# Mutating a minibinder against an SgcJ/EcaC family oxidoreductase

The binder covers a surface of this SgcJ/EcaC family oxidoreductase where strands, helices and loops bring aromatic and small nonpolar side chains together with exposed backbone groups. The 63-residue minibinder meets it mainly with two helices and the loop that follows them.

Target sequence: MSRPVMSEQAASGEDLQAIEEIFGEIQAGVGEFDADRVGARFTANASFTTPAGQRFDGWEAVNAHHRRQLANPVEGFRTRIALERVTFPAPDTAVVFVRQYASTAAGDFANAGTWVLVKRDGGWWVHAVHNTNVATTG

Starting binder: MVDYEDLSEEERKEFKKLAKSQRRARRYVKRVLKEIEEGTASEEDEAEVTIISYFFNFDDEED

All structures and binding effects here are computed estimates that await experimental confirmation. Each variant is made from, and compared with, the best binder so far, called the template.

## 1. Ser21Tyr+Asn57Leu

Ser21 in binder helix 1 rests against target Asp108, while loop residue Asn57 contacts target Pro51, Ala52 and Asn133. If both are mutated, binding is predicted to weaken. The variant cannot be placed reliably on the target, so contacts offer no explanation. The starting design remains the template.

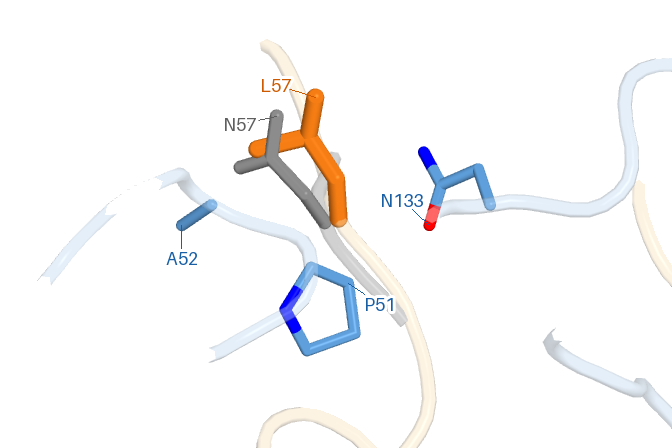
Asn57Leu near target Pro51, Ala52 and Asn133, with the old side chain gray, the new one orange and target residues blue. Each close-up shows one of several predicted models, with close polar atoms joined by dashes; the text counts only contacts that most of the models share.

## 2. Phe15Thr+Glu61Val

Phe15 in binder helix 1 lies against target Ala135 and Thr136; Glu61, in the binder's tail, has no lasting contact. On this prediction, the pair would make binding stronger. Neither new residue holds onto the target, and binder Leu18 loses target Val134, so the contacts leave the gain unexplained. Both mutations enter the template.

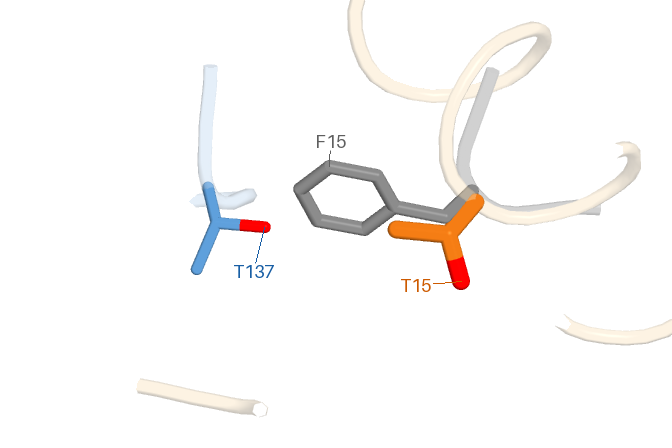
Phe15Thr near target Thr137, with the old binder superimposed on the new pose.

## 3. Thr15Tyr+Phe55Met

Binder Thr15 has no steady partner, whereas Phe55 in helix 2 nestles among target Val30, Phe77, Thr79, Gln100 and Ala102. The pair weakens predicted binding. Tyr15 reaches target Val134 and Ala135, but Met55 loses Val30, Phe77 and Thr79. A flexible chain probably fills this pocket less well than a ring.

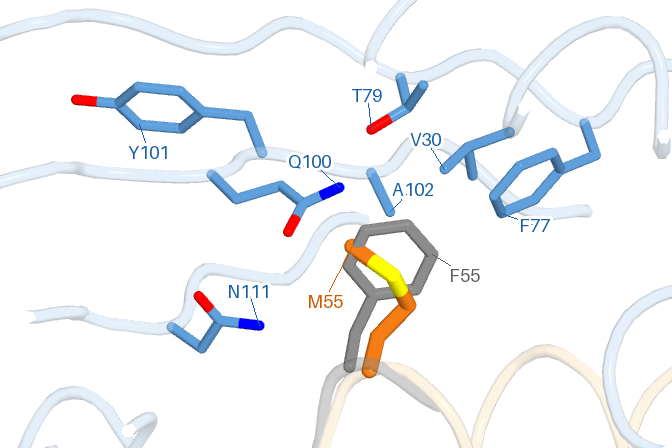
Phe55Met among target Val30, Phe77, Thr79, Gln100 and Ala102.

## 4. Ala47Lys+Ile51Leu

In binder helix 2, Ala47 grazes target Asn72 and Val74, and Ile51 meets target Phe33 and Phe77. The computed effect on target engagement is a large reduction. Lys47 leans on Asn72, while Leu51 keeps both aromatic partners and adds Val74. These contacts do not account for the drop.

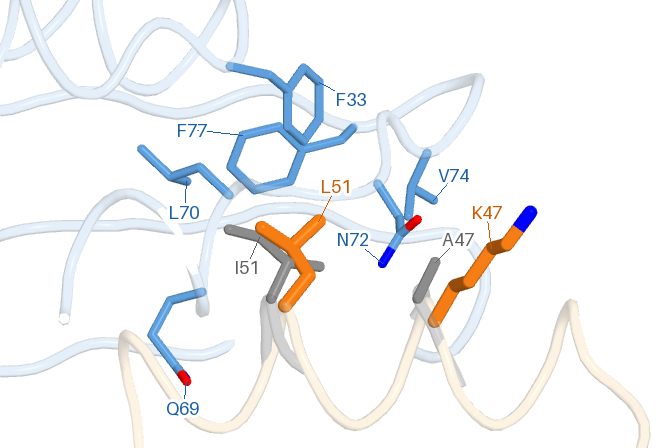
Ala47Lys+Ile51Leu with target Phe33, Asn72, Val74 and Phe77.

## 5. Ile51Leu+Phe55Met

Binder Ile51 and Phe55 sit a helical turn apart and share target Phe77. Introduce both mutations and the result is a steep decline in predicted binding. No dependable bound arrangement emerges. Reshaping two neighbours on one hydrophobic patch may be more than the interface can accommodate.

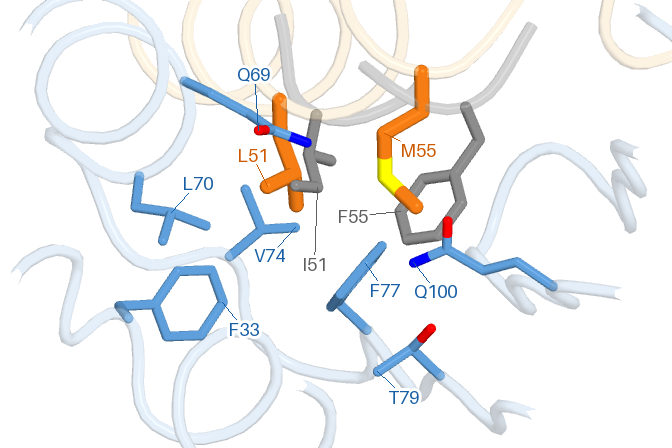
Ile51Leu+Phe55Met with target Phe33, Val74, Phe77 and Gln100.

## 6. Ala47Lys+Ser53Tyr

Binder Ala47 skims target Asn72 and Val74, and Ser53, also in helix 2, just reaches target Gln69. Together the mutations push predicted binding downward. Lys47 again meets Asn72, while Tyr53 finds no steady partner. Extra bulk at these peripheral positions seems to offer little.

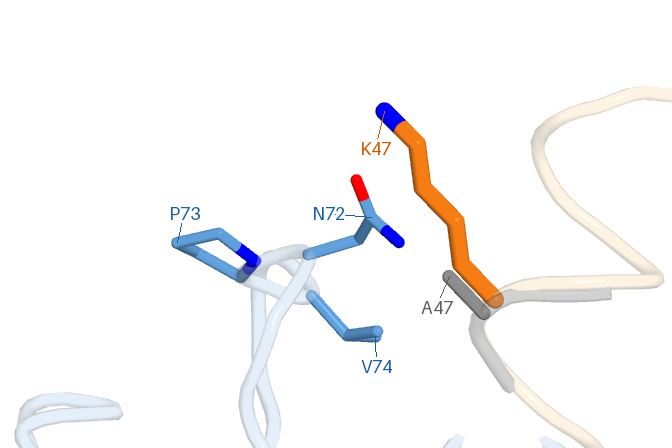
Ala47Lys beside target Asn72, Pro73 and Val74.

## 7. Thr15Tyr+Ala25Val

In binder helix 1, Thr15 makes no lasting contact and Ala25 touches target Phe109. If these mutations are introduced, binding is predicted to improve greatly. Val25 spans target Ala106, Gly107 and Phe109, while Tyr15 only brushes target Arg99 and Ala135. Binder Ser21 gains a hydrogen bond to the target Asp108 backbone, and binder Leu18 and Gln22 gain packing.

Valine's extra methyl groups plausibly fill a gap and seat the helix better, although neither mutation is tested alone. Both join Glu61Val in the template.

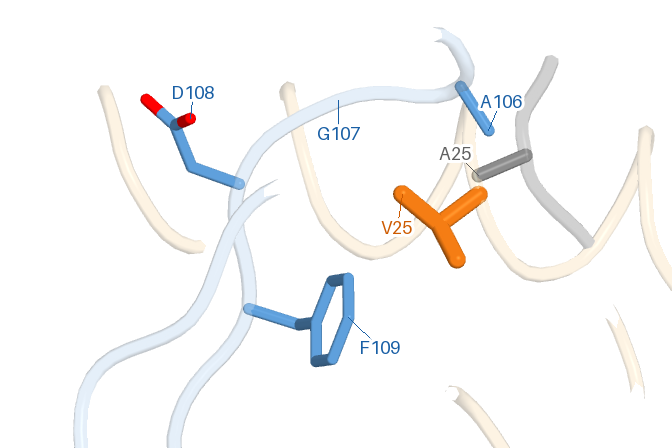
Ala25Val beside target Ala106, Gly107, Asp108 and Phe109.

## 8. Ala47Lys+Phe55Met

Binder Ala47 lies lightly against target Asn72 and Val74; Phe55 now contacts target Val30, Phe77, Gln100, Ala102 and Phe109. On this prediction, the pair would make binding weaker. Lys47 meets Asn72, Met55 loses Val30, and binder Glu48 loses hydrogen bonds to target Thr104 and Ala106. Poorer pocket filling may shift helix 2, though the lysine could also contribute.

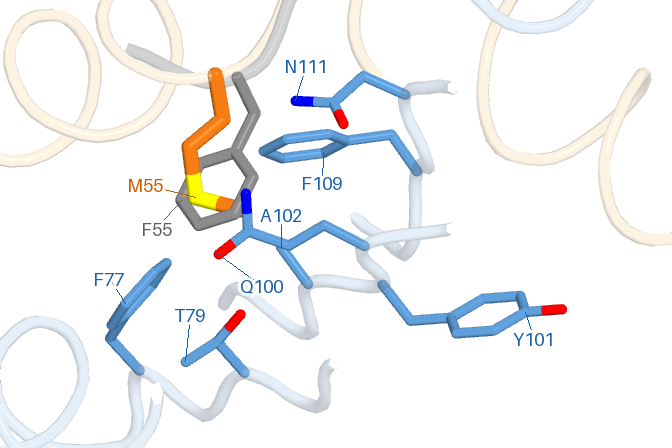
Phe55Met among target Phe77, Gln100, Ala102 and Phe109.

## 9. Thr50Asn+Ile51Leu

In binder helix 2, Thr50 rests on target Gln69, and Ile51 contacts target Phe33, Val74 and Phe77. The pair leaves predicted binding essentially unchanged, and the template stays. Asn50 keeps a backbone hydrogen bond to Gln69 and adds a bond to the target Arg68 backbone; Leu51 retains isoleucine's partners. Leucine thus appears tolerable here, unless the new bond masks a cost.

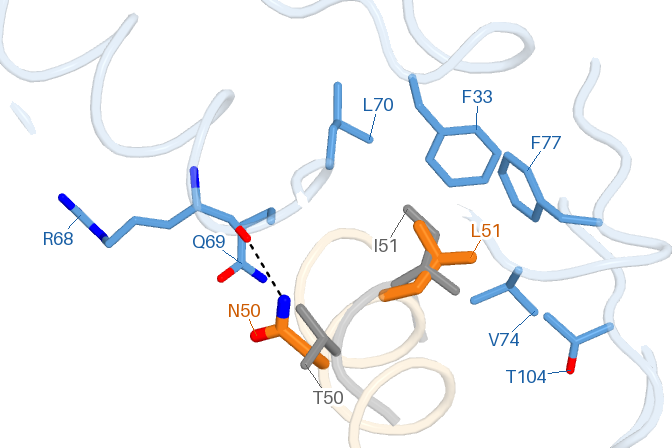
Thr50Asn+Ile51Leu with target Phe33, Arg68, Gln69 and Phe77.

## 10. Glu48Asn+Ile51Leu

Glu48 in binder helix 2 hydrogen-bonds to target Thr104 and the backbone of Ala105 and Ala106; Ile51 covers target Phe33, Val74 and Phe77. Modelled target engagement is reduced relative to the template. Leu51 preserves its packing, but Asn48 merely grazes Val74. The shorter, neutral side chain probably cannot replace a carboxylate gripping this loop.

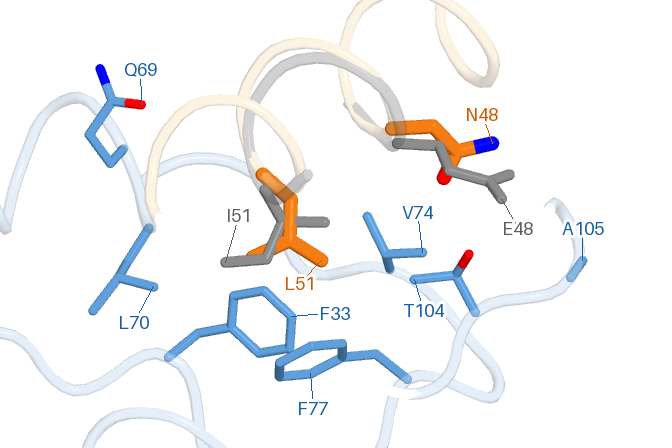
Glu48Asn+Ile51Leu with target Phe33, Val74, Thr104 and Ala105.

## 11. Glu9Pro+Gln22Met

In binder helix 1, Glu9 has no steady partner, while Gln22 touches target Phe109 and hydrogen-bonds to the Ala110 backbone. Introduce the pair and there is no real shift in predicted binding, so neither is kept. Pro9 remains unengaged, and Met22 lies against target Phe109, Val134 and Thr136. Added nonpolar contact may offset the lost hydrogen bond.

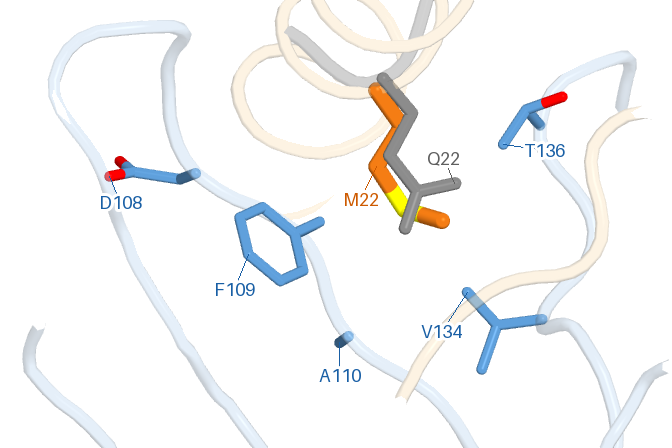
Gln22Met beside target Phe109, Ala110, Val134 and Thr136.

## 12. Ser21Ala+Ile52Ser

Binder Ser21 hydrogen-bonds to the target Asp108 backbone, and Ile52 in helix 2 presses on target Phe109. The mutations push predicted binding sharply downward. Ala21 lets go, and binder Leu18 loses target Phe109, Ala110 and Val134. Ser52 still reaches Phe109, but a small hydroxyl-bearing side chain is probably poor cover for the ring. Either mutation could contribute.

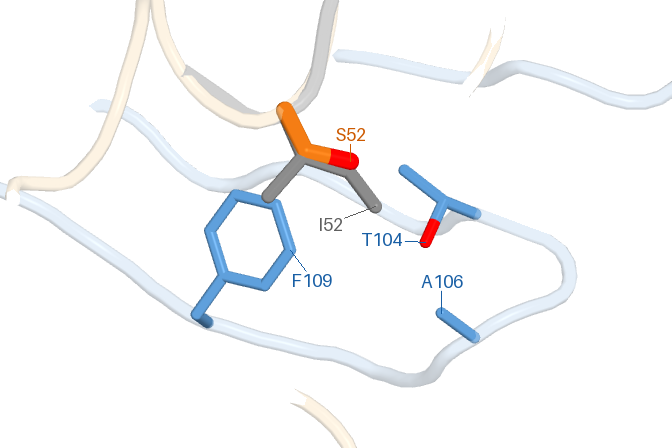
Ile52Ser near target Thr104, Ala106 and Phe109.

## 13. Ser21Ala+Ile52Met

The same binder positions, facing target Asp108 and Phe109, now receive alanine and methionine. If this pair is introduced, binding is expected to weaken greatly. Met52 reaches target Thr104, Ala106 and Phe109, but binder positions 21 and 22 lose their hydrogen bonds to the target backbone. The shared Ser21Ala is a suspect in both declines, though it is never isolated.

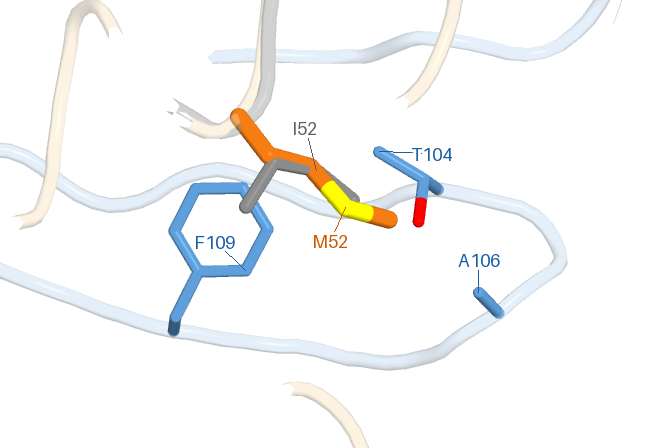
Ile52Met near target Thr104, Ala106 and Phe109.

## 14. Ile51Met+Phe55Ala

Binder Ile51 and Phe55 fill the hydrophobic region around target Phe77. On this prediction, the pair would make binding much weaker. Met51 adds target Leu70, while Ala55 keeps only target Phe109 and a backbone hydrogen bond to target Asn111. Removing the ring likely leaves a cavity that methionine cannot make up for.

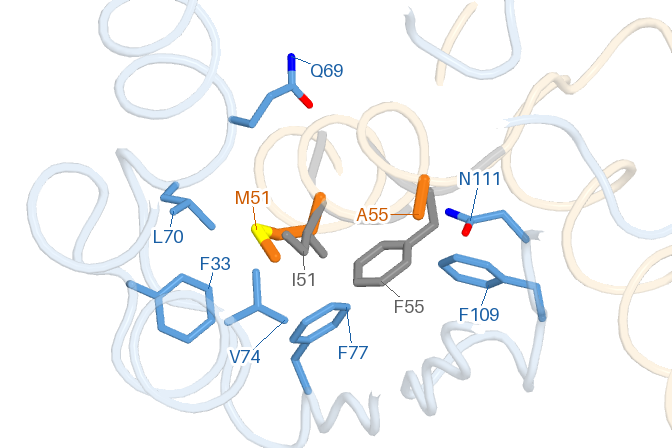
Ile51Met+Phe55Ala with target Leu70, Phe77, Phe109 and Asn111.

## 15. Arg26Asn+Ile52Val

Arg26 in binder helix 1 brushes target Asn133, and Ile52 meets target Phe109. The pair leaves computed binding about the same and is not carried forward. Asn26 has no steady partner, while Val52 retains Phe109. A smaller branched hydrophobic residue appears sufficient at position 52.

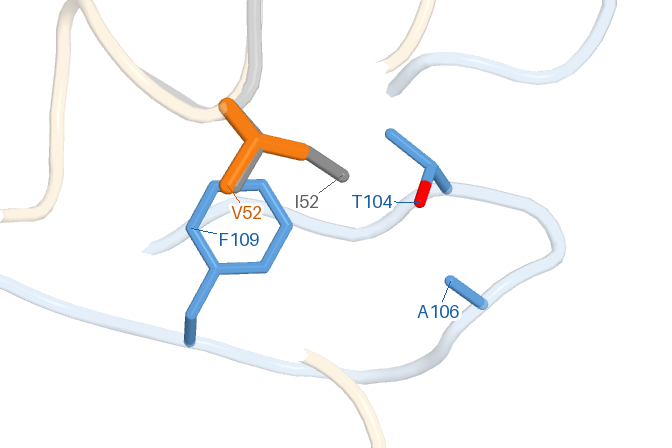
Ile52Val near target Thr104, Ala106 and Phe109.

## 16. Ile51Val+Tyr54Leu

Binder Ile51 touches target Phe33, Val74 and Phe77. Tyr54, a turn along, contacts target Val30, Phe48, His66 and Gln69 and hydrogen-bonds to His66. Predicted target engagement is greatly reduced relative to the template. Val51 loses Val74; Leu54 gains target Leu70 but loses Val30 and the hydrogen bond. Binder Glu48 also loosens its hold, suggesting that the smaller side chains seat helix 2 differently.

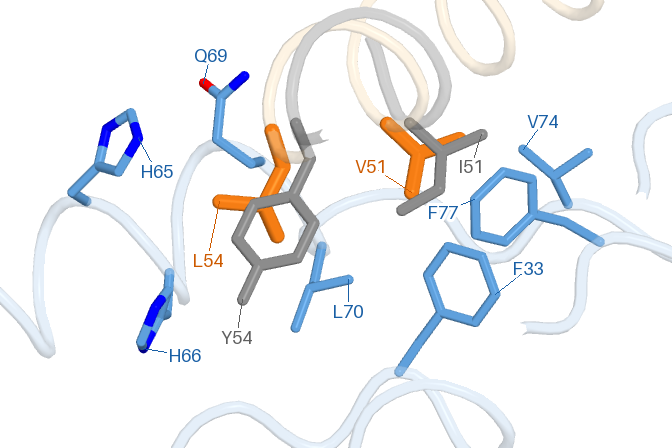
Ile51Val+Tyr54Leu with target Phe33, His66, Gln69 and Leu70.

## 17. Ala19Leu+Asn57Lys

Ala19 in binder helix 1 touches target Thr136; Asn57 rests on target Pro51 and Ala52 and bonds through its backbone to target Asn133. Introduce both mutations and predicted binding hardly shifts, leaving the template in place. Leu19 only skims the target, while Lys57 preserves asparagine's contacts. A backbone bond may permit some side-chain variety, although variant 1 leaves leucine in doubt at position 57.

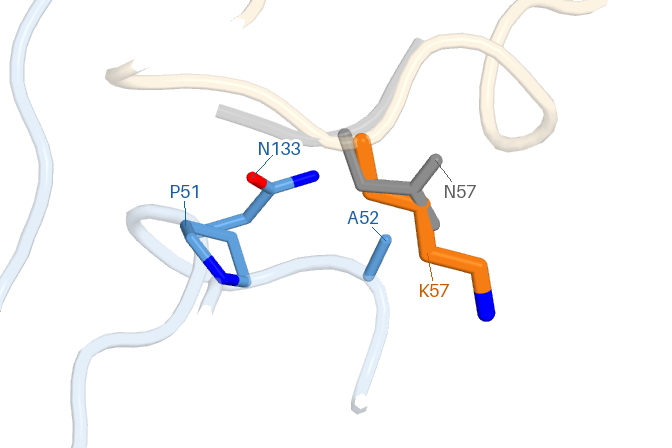
Asn57Lys near target Pro51, Ala52 and Asn133.

## 18. Thr50Glu+Ile52Val

Binder Thr50 contacts target Gln69, and Ile52 contacts target Phe109. The pair pushes modelled binding downward. Both partners remain, but Glu50 lacks the backbone hydrogen bond to Gln69. Because variant 15 tolerates Val52, glutamate is the likelier cause. That variant loses the same bond, however, so the mechanism is unclear.

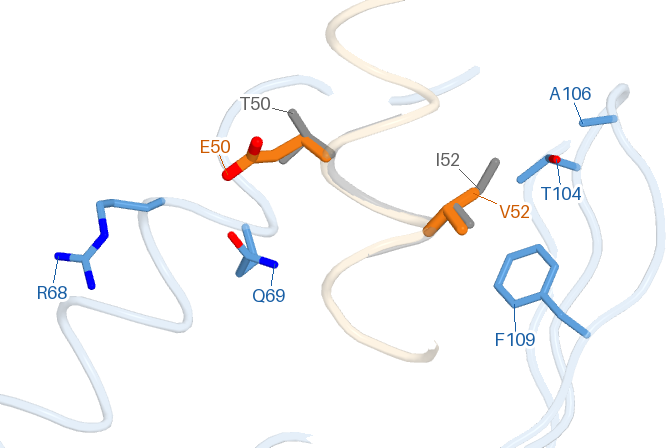
Thr50Glu+Ile52Val with target Arg68, Gln69 and Phe109.

## 19. Glu48His+Ile52Asn

Binder Glu48 hydrogen-bonds to target Thr104, Ala105 and Ala106, while Ile52 covers target Phe109. If both are mutated, binding is predicted to weaken severely. His48 lies against target Val74 without those bonds, and Asn52 puts a polar amide beside Phe109. Lost loop anchoring and poorer hydrophobic cover probably combine.

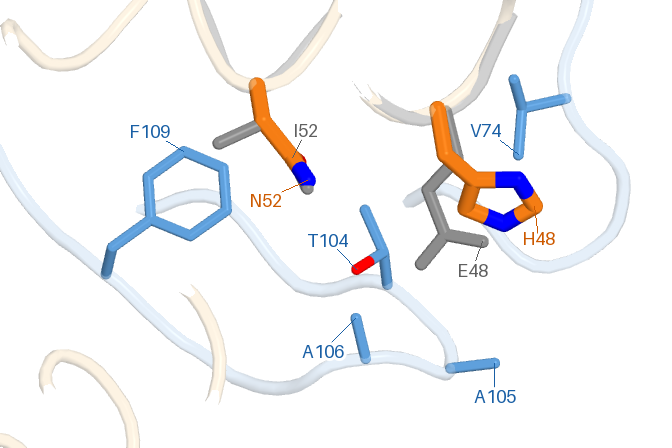
Glu48His+Ile52Asn with target Val74, Thr104, Ala105, Ala106 and Phe109.

## The resulting design and the target's preferences

The best design is variant 7, which carries Phe15Tyr+Ala25Val+Glu61Val relative to the start and is predicted to bind far better, with a confidently modelled interface.

Final binder: MVDYEDLSEEERKEYKKLAKSQRRVRRYVKRVLKEIEEGTASEEDEAEVTIISYFFNFDDVED

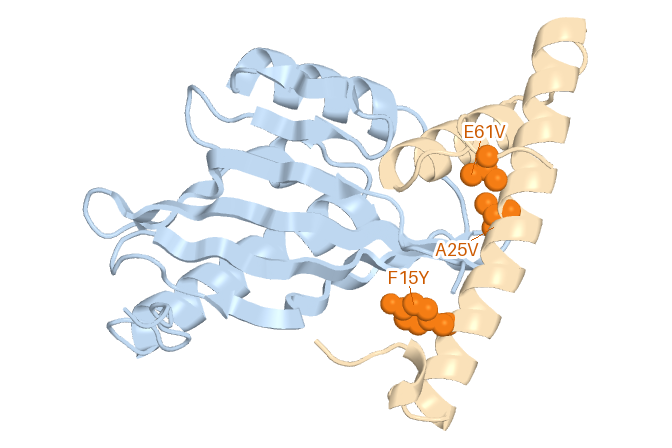
The whole final complex, with the target pale blue, the binder pale orange and side chains that differ from the start as orange spheres.

Because mutations come in pairs, preferences at single positions are inferences. On binder helix 2, the predictions favor an aromatic core: Tyr54 bonded to target His66, and Phe55 filling the pocket by target Val30 and Phe77. They favor branched hydrophobic residues at binder positions 51 and 52, with isoleucine the safest choice, and Glu48 to hold the target loop next to Thr104.

On binder helix 1, they favor compact, nonpolar Val25 against target Ala106, Gly107 and Phe109, supported by Leu18 packing and the Ser21 hydrogen bond. Binder positions 9, 19, 22, 26 and 57 accept some substitution.

The predictions argue against removing either core ring, placing polar residues at binder position 52, replacing Glu48 or Ser21, or introducing Lys47 or Glu50. New peripheral contacts do not appear to compensate for disturbing the core and its flanking hydrogen bonds.